Client: The target is cobaltochelatase CobN from Deinococci, possibly just one domain of it.

Target sequence: MPHDPDSLPRRPWKHPALSQLIVCAGGTCGGPGGARVPRRDLLEAWKGAYLWRACHLSFSDCLGPCELAGNACLLSAAGSVWLGGLEERHYSLLAGWAAGCKQERRLLPLPDALRALELERFADPRELEFERKKS

Starting minibinder, 86 residues: NAYREIIEEAYDVFMDFLEAYLEAGGGDGDDDDDDDDGEPSVDEVEDSFRSNLAFLQNYNKDKKFTLRQLRNIARATTRDSISYLQ

Co-folded model of the target and the binder:
Amino acid sequence: MPHDPDSLPRRPWKHPALSQLIVCAGGTCGGPGGARVPRRDLLEAWKGAYLWRACHLSFSDCLGPCELAGNACLLSAAGSVWLGGLEERHYSLLAGWAAGCKQERRLLPLPDALRALELERFADPRELEFERKKS
Amino acid sequence: NAYREIIEEAYDVFMDFLEAYLEAGGGDGDDDDDDDDGEPSVDEVEDSFRSNLAFLQNYNKDKKFTLRQLRNIARATTRDSISYLQ
């Protein structure tokens, strides 16, 4: 079973790979010509600072909310966070957040610029809505 | 149900790859390596993969994801985990 305390990482606190950032890079979510998602810059940031140990970076196909192009989902033991309307500067802030989490070996709060983009996700496809969380 | 099958498929794909990878001689990793600035060991990649699927499975219980979202995230998780071993 995937959710099993015995299936946790062998050294869960020594290596804080406790989060995953899923960046939507498919279809209209990536913006015109994919320019909104700076894939190469993100991959270079992750590799150059070995951010994998704190945060996995995954690029996914379309996650659904096309009117909020530039979205991502952050998963961790603290919960799920859905971000919409990301711009180039926000991807840089995400890389900085991951680097800070690695350095401090814990999940840091997101900077205010990213918290302003948080959404509440609804599961019903017919009534799928994205609402920004109150700040 | 379909949500459970998506998670199980992702797990099966990764574990099939891992078995072949280990049979081909992969995974001579350093088990004592606590270096945050090194390449991940096979054990670290597997543990992180299991943790990511556990997060996804846990949030699927609350129907936080549509089937399309779940499938795309699970496939991305498997693909990226495999890439750390290559």

Where does the binder sit?

Consultant: Its second and third helices lie across the target's strands, while an acidic loop reaches toward target W52, R53 and K102. All structures and binding effects here are computed, with no experimental test behind them.

Client: The first round pairs S51T and F55W in helix 2. Binder S51 touches target P9, and F55 rests against target L18, L75, S76 and A77. Do the changes hurt binding?

Consultant: No, they are predicted to help, and this becomes the current lead. T51 meets target L18, while W55 keeps the phenylalanine's partners and adds S19. The extra methyl and larger ring probably cover this mostly nonpolar patch better, though neither earns the credit alone.

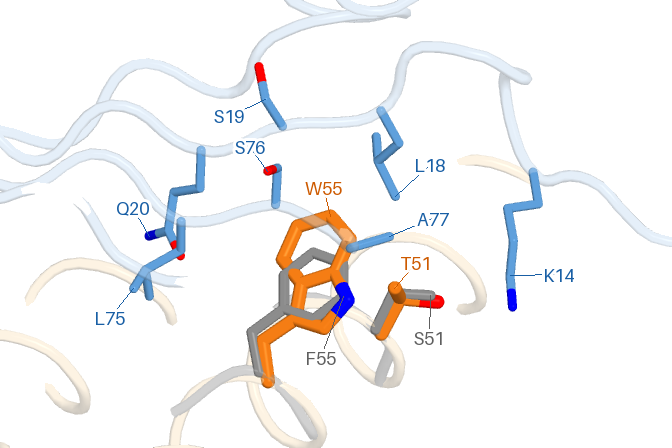
S51T and F55W near target L18, S19 and L75, with old side chains gray, new ones orange and target residues blue. Each close-up shows one of several predicted models, with close polar atoms joined by dashes; the text counts only contacts that most of the models share.

Client: Binder E44, in helix 2, touches target W13 and forms a salt bridge with R53. Would E44F bind any differently?

Consultant: Essentially no differently, in the model. F44 lies against target R53 without the bridge, suggesting that charge pair is dispensable. The lead stands.

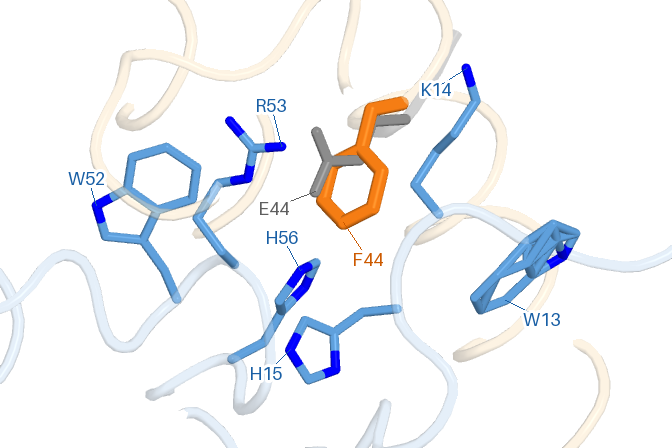
E44F beside target W13, W52 and R53.

Client: In what direction would E44N, a neutral polar replacement for that glutamate, move binding?

Consultant: Predicted binding stays put, as does the lead. N44 keeps target W13 but loses R53. Contacts gained elsewhere, including binder L56 with target L75, may compensate.

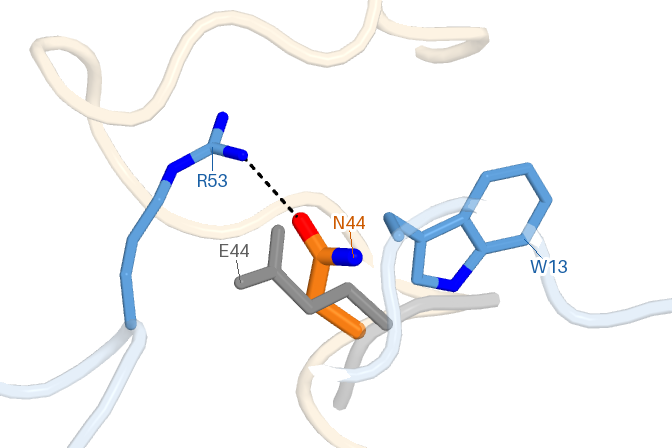
E44N with target W13 and R53.

Client: Next come E19R and D37Y. Binder E19, in helix 1, has no steady target contact; loop residue D37 touches target Y50 and pairs with K102. Does the complex tighten or loosen?

Consultant: Neither, in the model, so both are left behind. R19 finds no steady partner, and Y37 keeps target Y50 without the salt bridge. Aromatic packing might offset that loss.

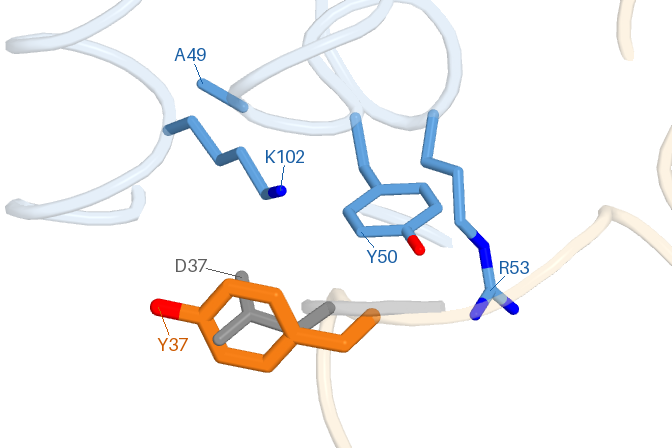
D37Y near target Y50 and K102.

Client: Binder N72, in helix 3, touches target D61 and hydrogen-bonds to the C62 backbone. Does N72F improve on the current lead?

Consultant: No, predicted binding declines. F72 touches both residues, but its ring cannot make the hydrogen bond, a likely cause. Binder Q69 also loses packing against target L63 and F122.

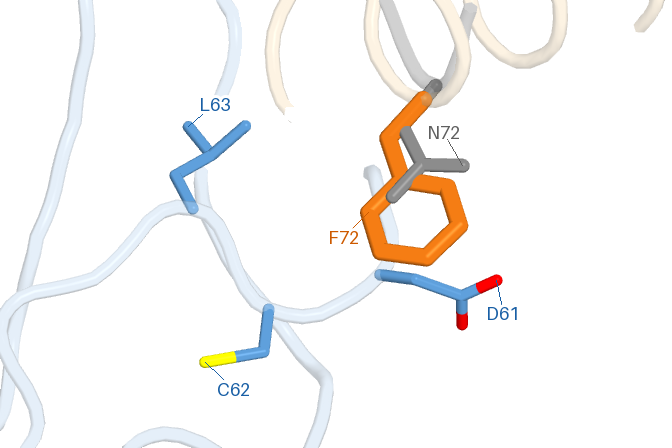
N72F beside target D61, C62 and L63.

Client: Back at the glutamate contacting target W13 and R53, should E44V bind worse?

Consultant: No, it should bind about the same, and the lead stays. V44 retains target W13, and binder S48 gains target W52. Again the bridge looks optional.

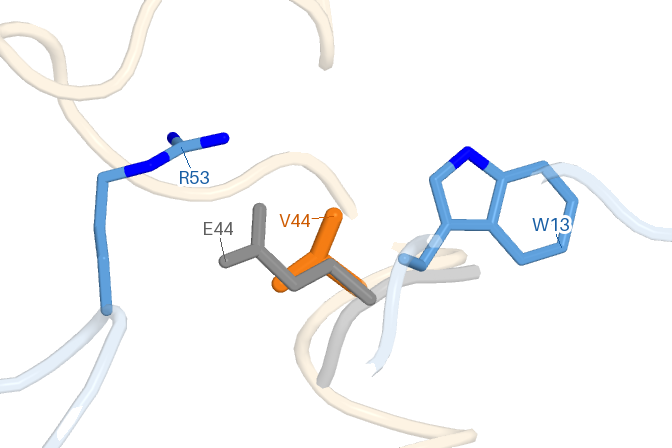
E44V with target W13 and R53.

Client: Binder P40, in the loop before helix 2, rests on target W52. Does P40D hurt?

Consultant: Yes, predicted binding falls sharply. D40 still touches W52, but binder D35 and D36 lose their backbone hydrogen bonds to target R53 and K102, respectively. Proline's rigidity probably holds the loop in position.

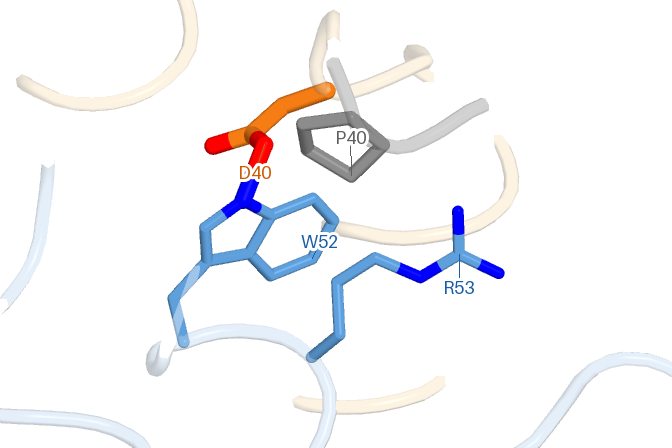
P40D near target W52 and R53.

Client: This round combines K64R in a loop and R68Y in helix 3. The old residues only graze target F122 and C62, respectively. Would binding differ?

Consultant: Hardly, by the prediction, so neither is kept. R64 hydrogen-bonds to target S80 and Y68 settles against C62, but these additions seem to bring little net benefit.

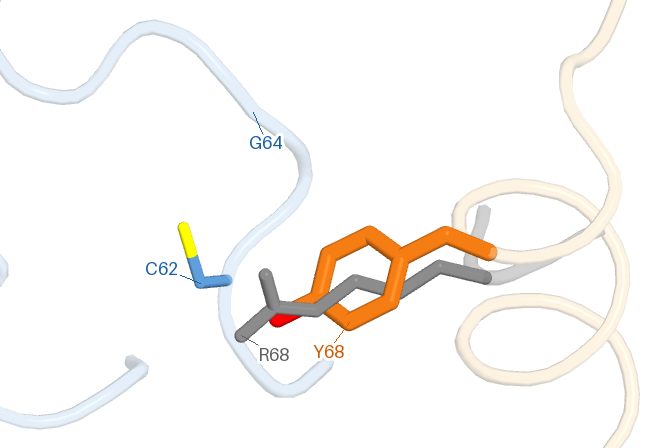
R68Y near target C62 and G64.

Client: E44K reverses the charge of the binder residue paired with target R53. Which way does binding move?

Consultant: Computed binding holds level, leaving the lead in place. K44 touches target W13, W52 and R53 despite the like charge. A new salt bridge from binder D47 to target K14 may offset the repulsion.

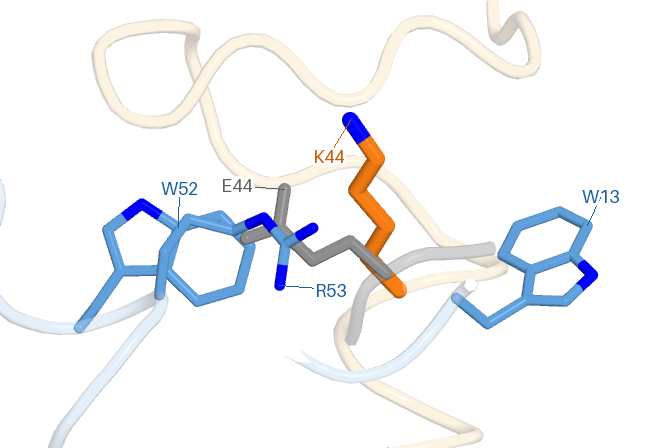
E44K among target W13, W52 and R53.

Client: Now E19T and F65M. Binder E19 has no regular partner, while loop residue F65 leans on target W82. Is the complex tighter or looser?

Consultant: The modelled affinity is about the same, and neither carries forward. T19 stays unengaged and M65 just brushes target L75. Binder L56 gains contact with L75, perhaps making up for the lost ring.

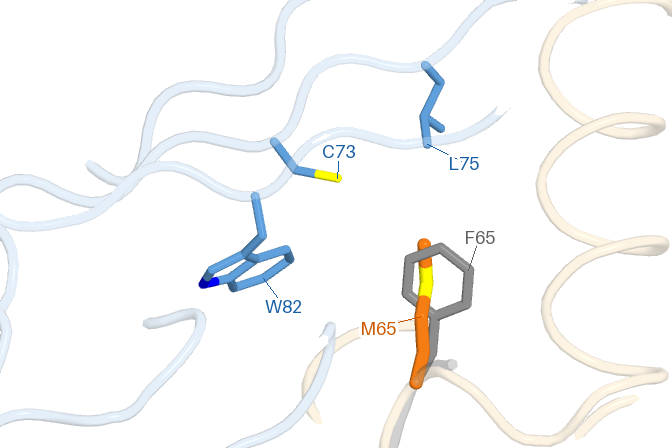
F65M near target C73, L75 and W82.

Client: E44D shortens the residue contacting target W13 and R53, and N72L replaces the one bonded to target C62. Does the pair improve binding?

Consultant: No, it is predicted to weaken it. D44 shifts to target W52, and L72 touches L63 without the hydrogen bond. Given the earlier rounds, position 72 is the likelier cause, although this pair doesn't isolate it.

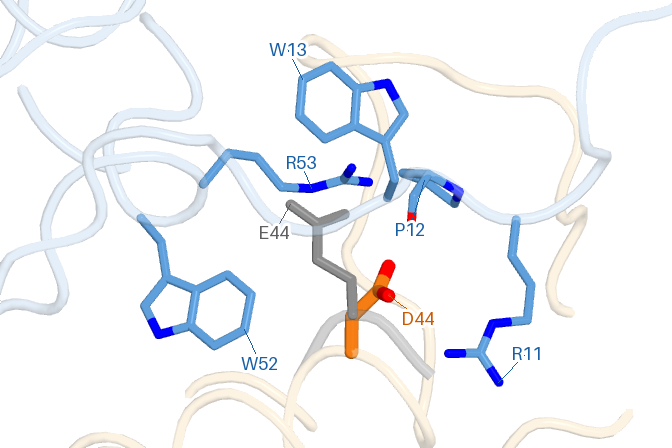
E44D near target W13, W52 and R53.

Client: Take D47K with T66F. Binder D47, in helix 2, lies against target W13; loop residue T66 skims target A123 and D124. Should this bind worse than the current lead?

Consultant: Yes, far worse by the prediction. The binder can no longer be placed reliably, so contacts cannot explain the drop or tell us which change is responsible.

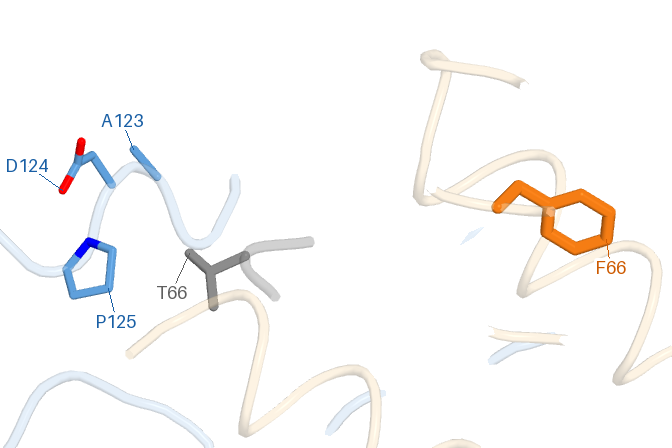
T66F, laid onto the earlier design's pose, near target A123, D124 and P125.

Client: Binder N52, in helix 2, touches target Q20 and hydrogen-bonds to H56. Does N52K hurt?

Consultant: No, predicted binding improves, and K52 joins T51 and W55 in the current lead. It keeps the same partners, while binder F65 gains target L75. Lysine's longer, flexible chain may reach these polar strand residues more comfortably, but the contacts don't settle why it helps.

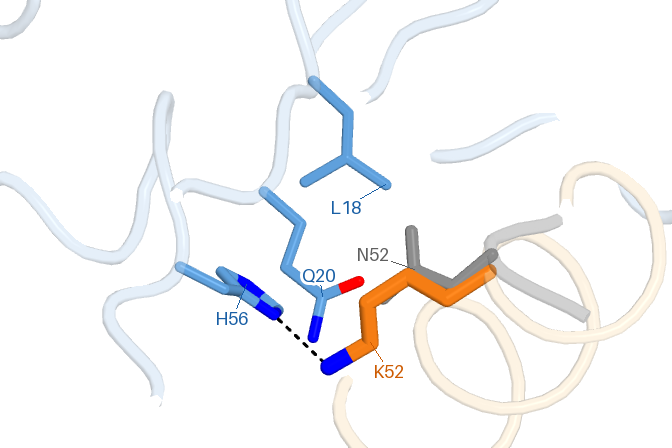
N52K with target L18, Q20 and H56.

Client: Further along helix 2, binder L56 sits against target L75. Would L56M bind any differently?

Consultant: Yes, more weakly in the model, so leucine stays. M56 still meets L75, but binder T77 and D80 lose hydrogen bonds to target Q20 and S58, even as K52 gains one to Q20. Branched leucine may seat the helices better than flexible methionine.

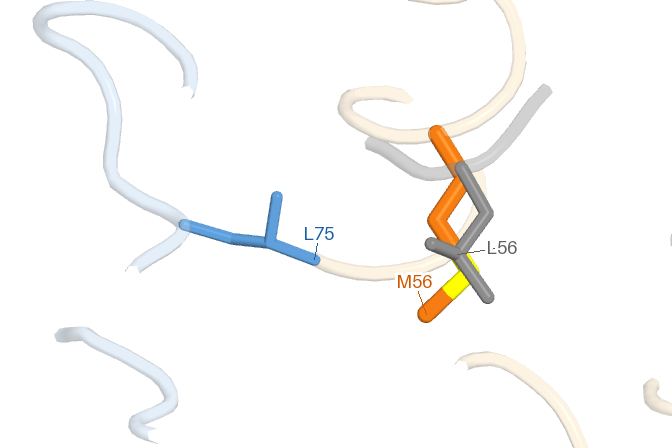
L56M beside target L75.

Client: G38A and K63D both alter binder loops. G38 grazes target W52 and R53, and K63 has no lasting contact. Does binding move up or down?

Consultant: Neither, according to the prediction, so the lead holds. A38 makes a backbone hydrogen bond to target R53, while D63 bonds to the target R121 backbone and touches F122. Such bonds may merely replace bonds to water.

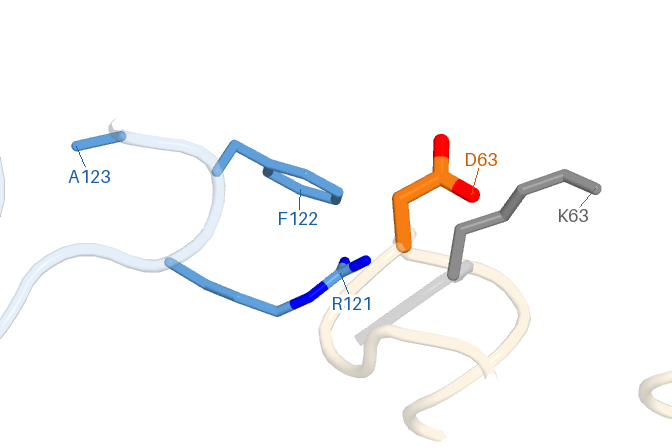
K63D near target R121, F122 and A123.

Client: In the current lead, loop residue K64 lightly touches target S80, W82 and A123. Does K64G tighten or loosen the complex?

Consultant: Modelled binding is essentially unchanged, and the change is not kept. G64 has no steady contact, suggesting the lysine contributes little.

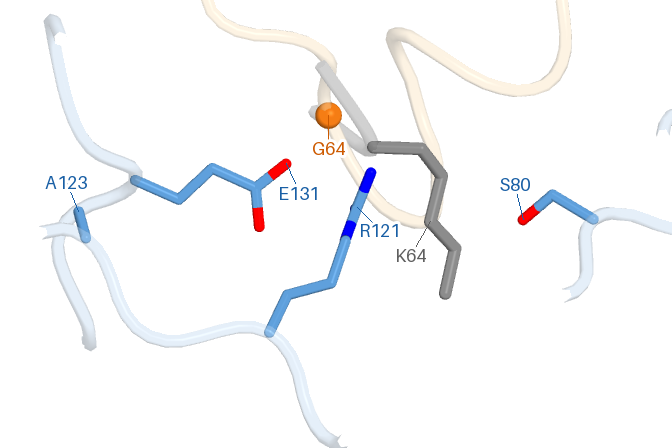
K64G near target S80, R121 and A123.

Client: Which design comes out best overall?

Consultant: The one carrying S51T, N52K and F55W. It is predicted to bind far better than the start, with a confidently modelled interface.

Final sequence: NAYREIIEEAYDVFMDFLEAYLEAGGGDGDDDDDDDDGEPSVDEVEDSFRTKLAWLQNYNKDKKFTLRQLRNIARATTRDSISYLQ

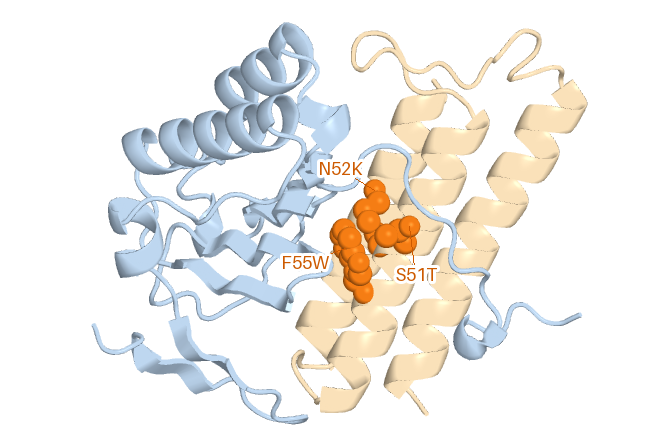
The whole final complex, with the target pale blue, the binder pale orange and side chains that differ from the start as orange spheres.

Client: So what does this target want from a binder?

Consultant: The predictions favor nonpolar coverage of target L18 and L75 by helix 2: threonine at 51 together with tryptophan at 55, and leucine over methionine at 56. Beside them, lysine at 52 suits target Q20 and H56. They also favor proline at 40 against target W52, and asparagine at 72 for its hydrogen bond to the target backbone. Binder Y59, Q69, I73, T77, D80 and Y84 fill out the interface, though no round tests them.

Binder position 44 accepts varied side chains, and extra contacts from 38, 63, 64 and 68 bring no predicted gain in the pairs tried. The models argue against aspartate at 40, hydrophobic replacements at 72, and combining D47K with T66F.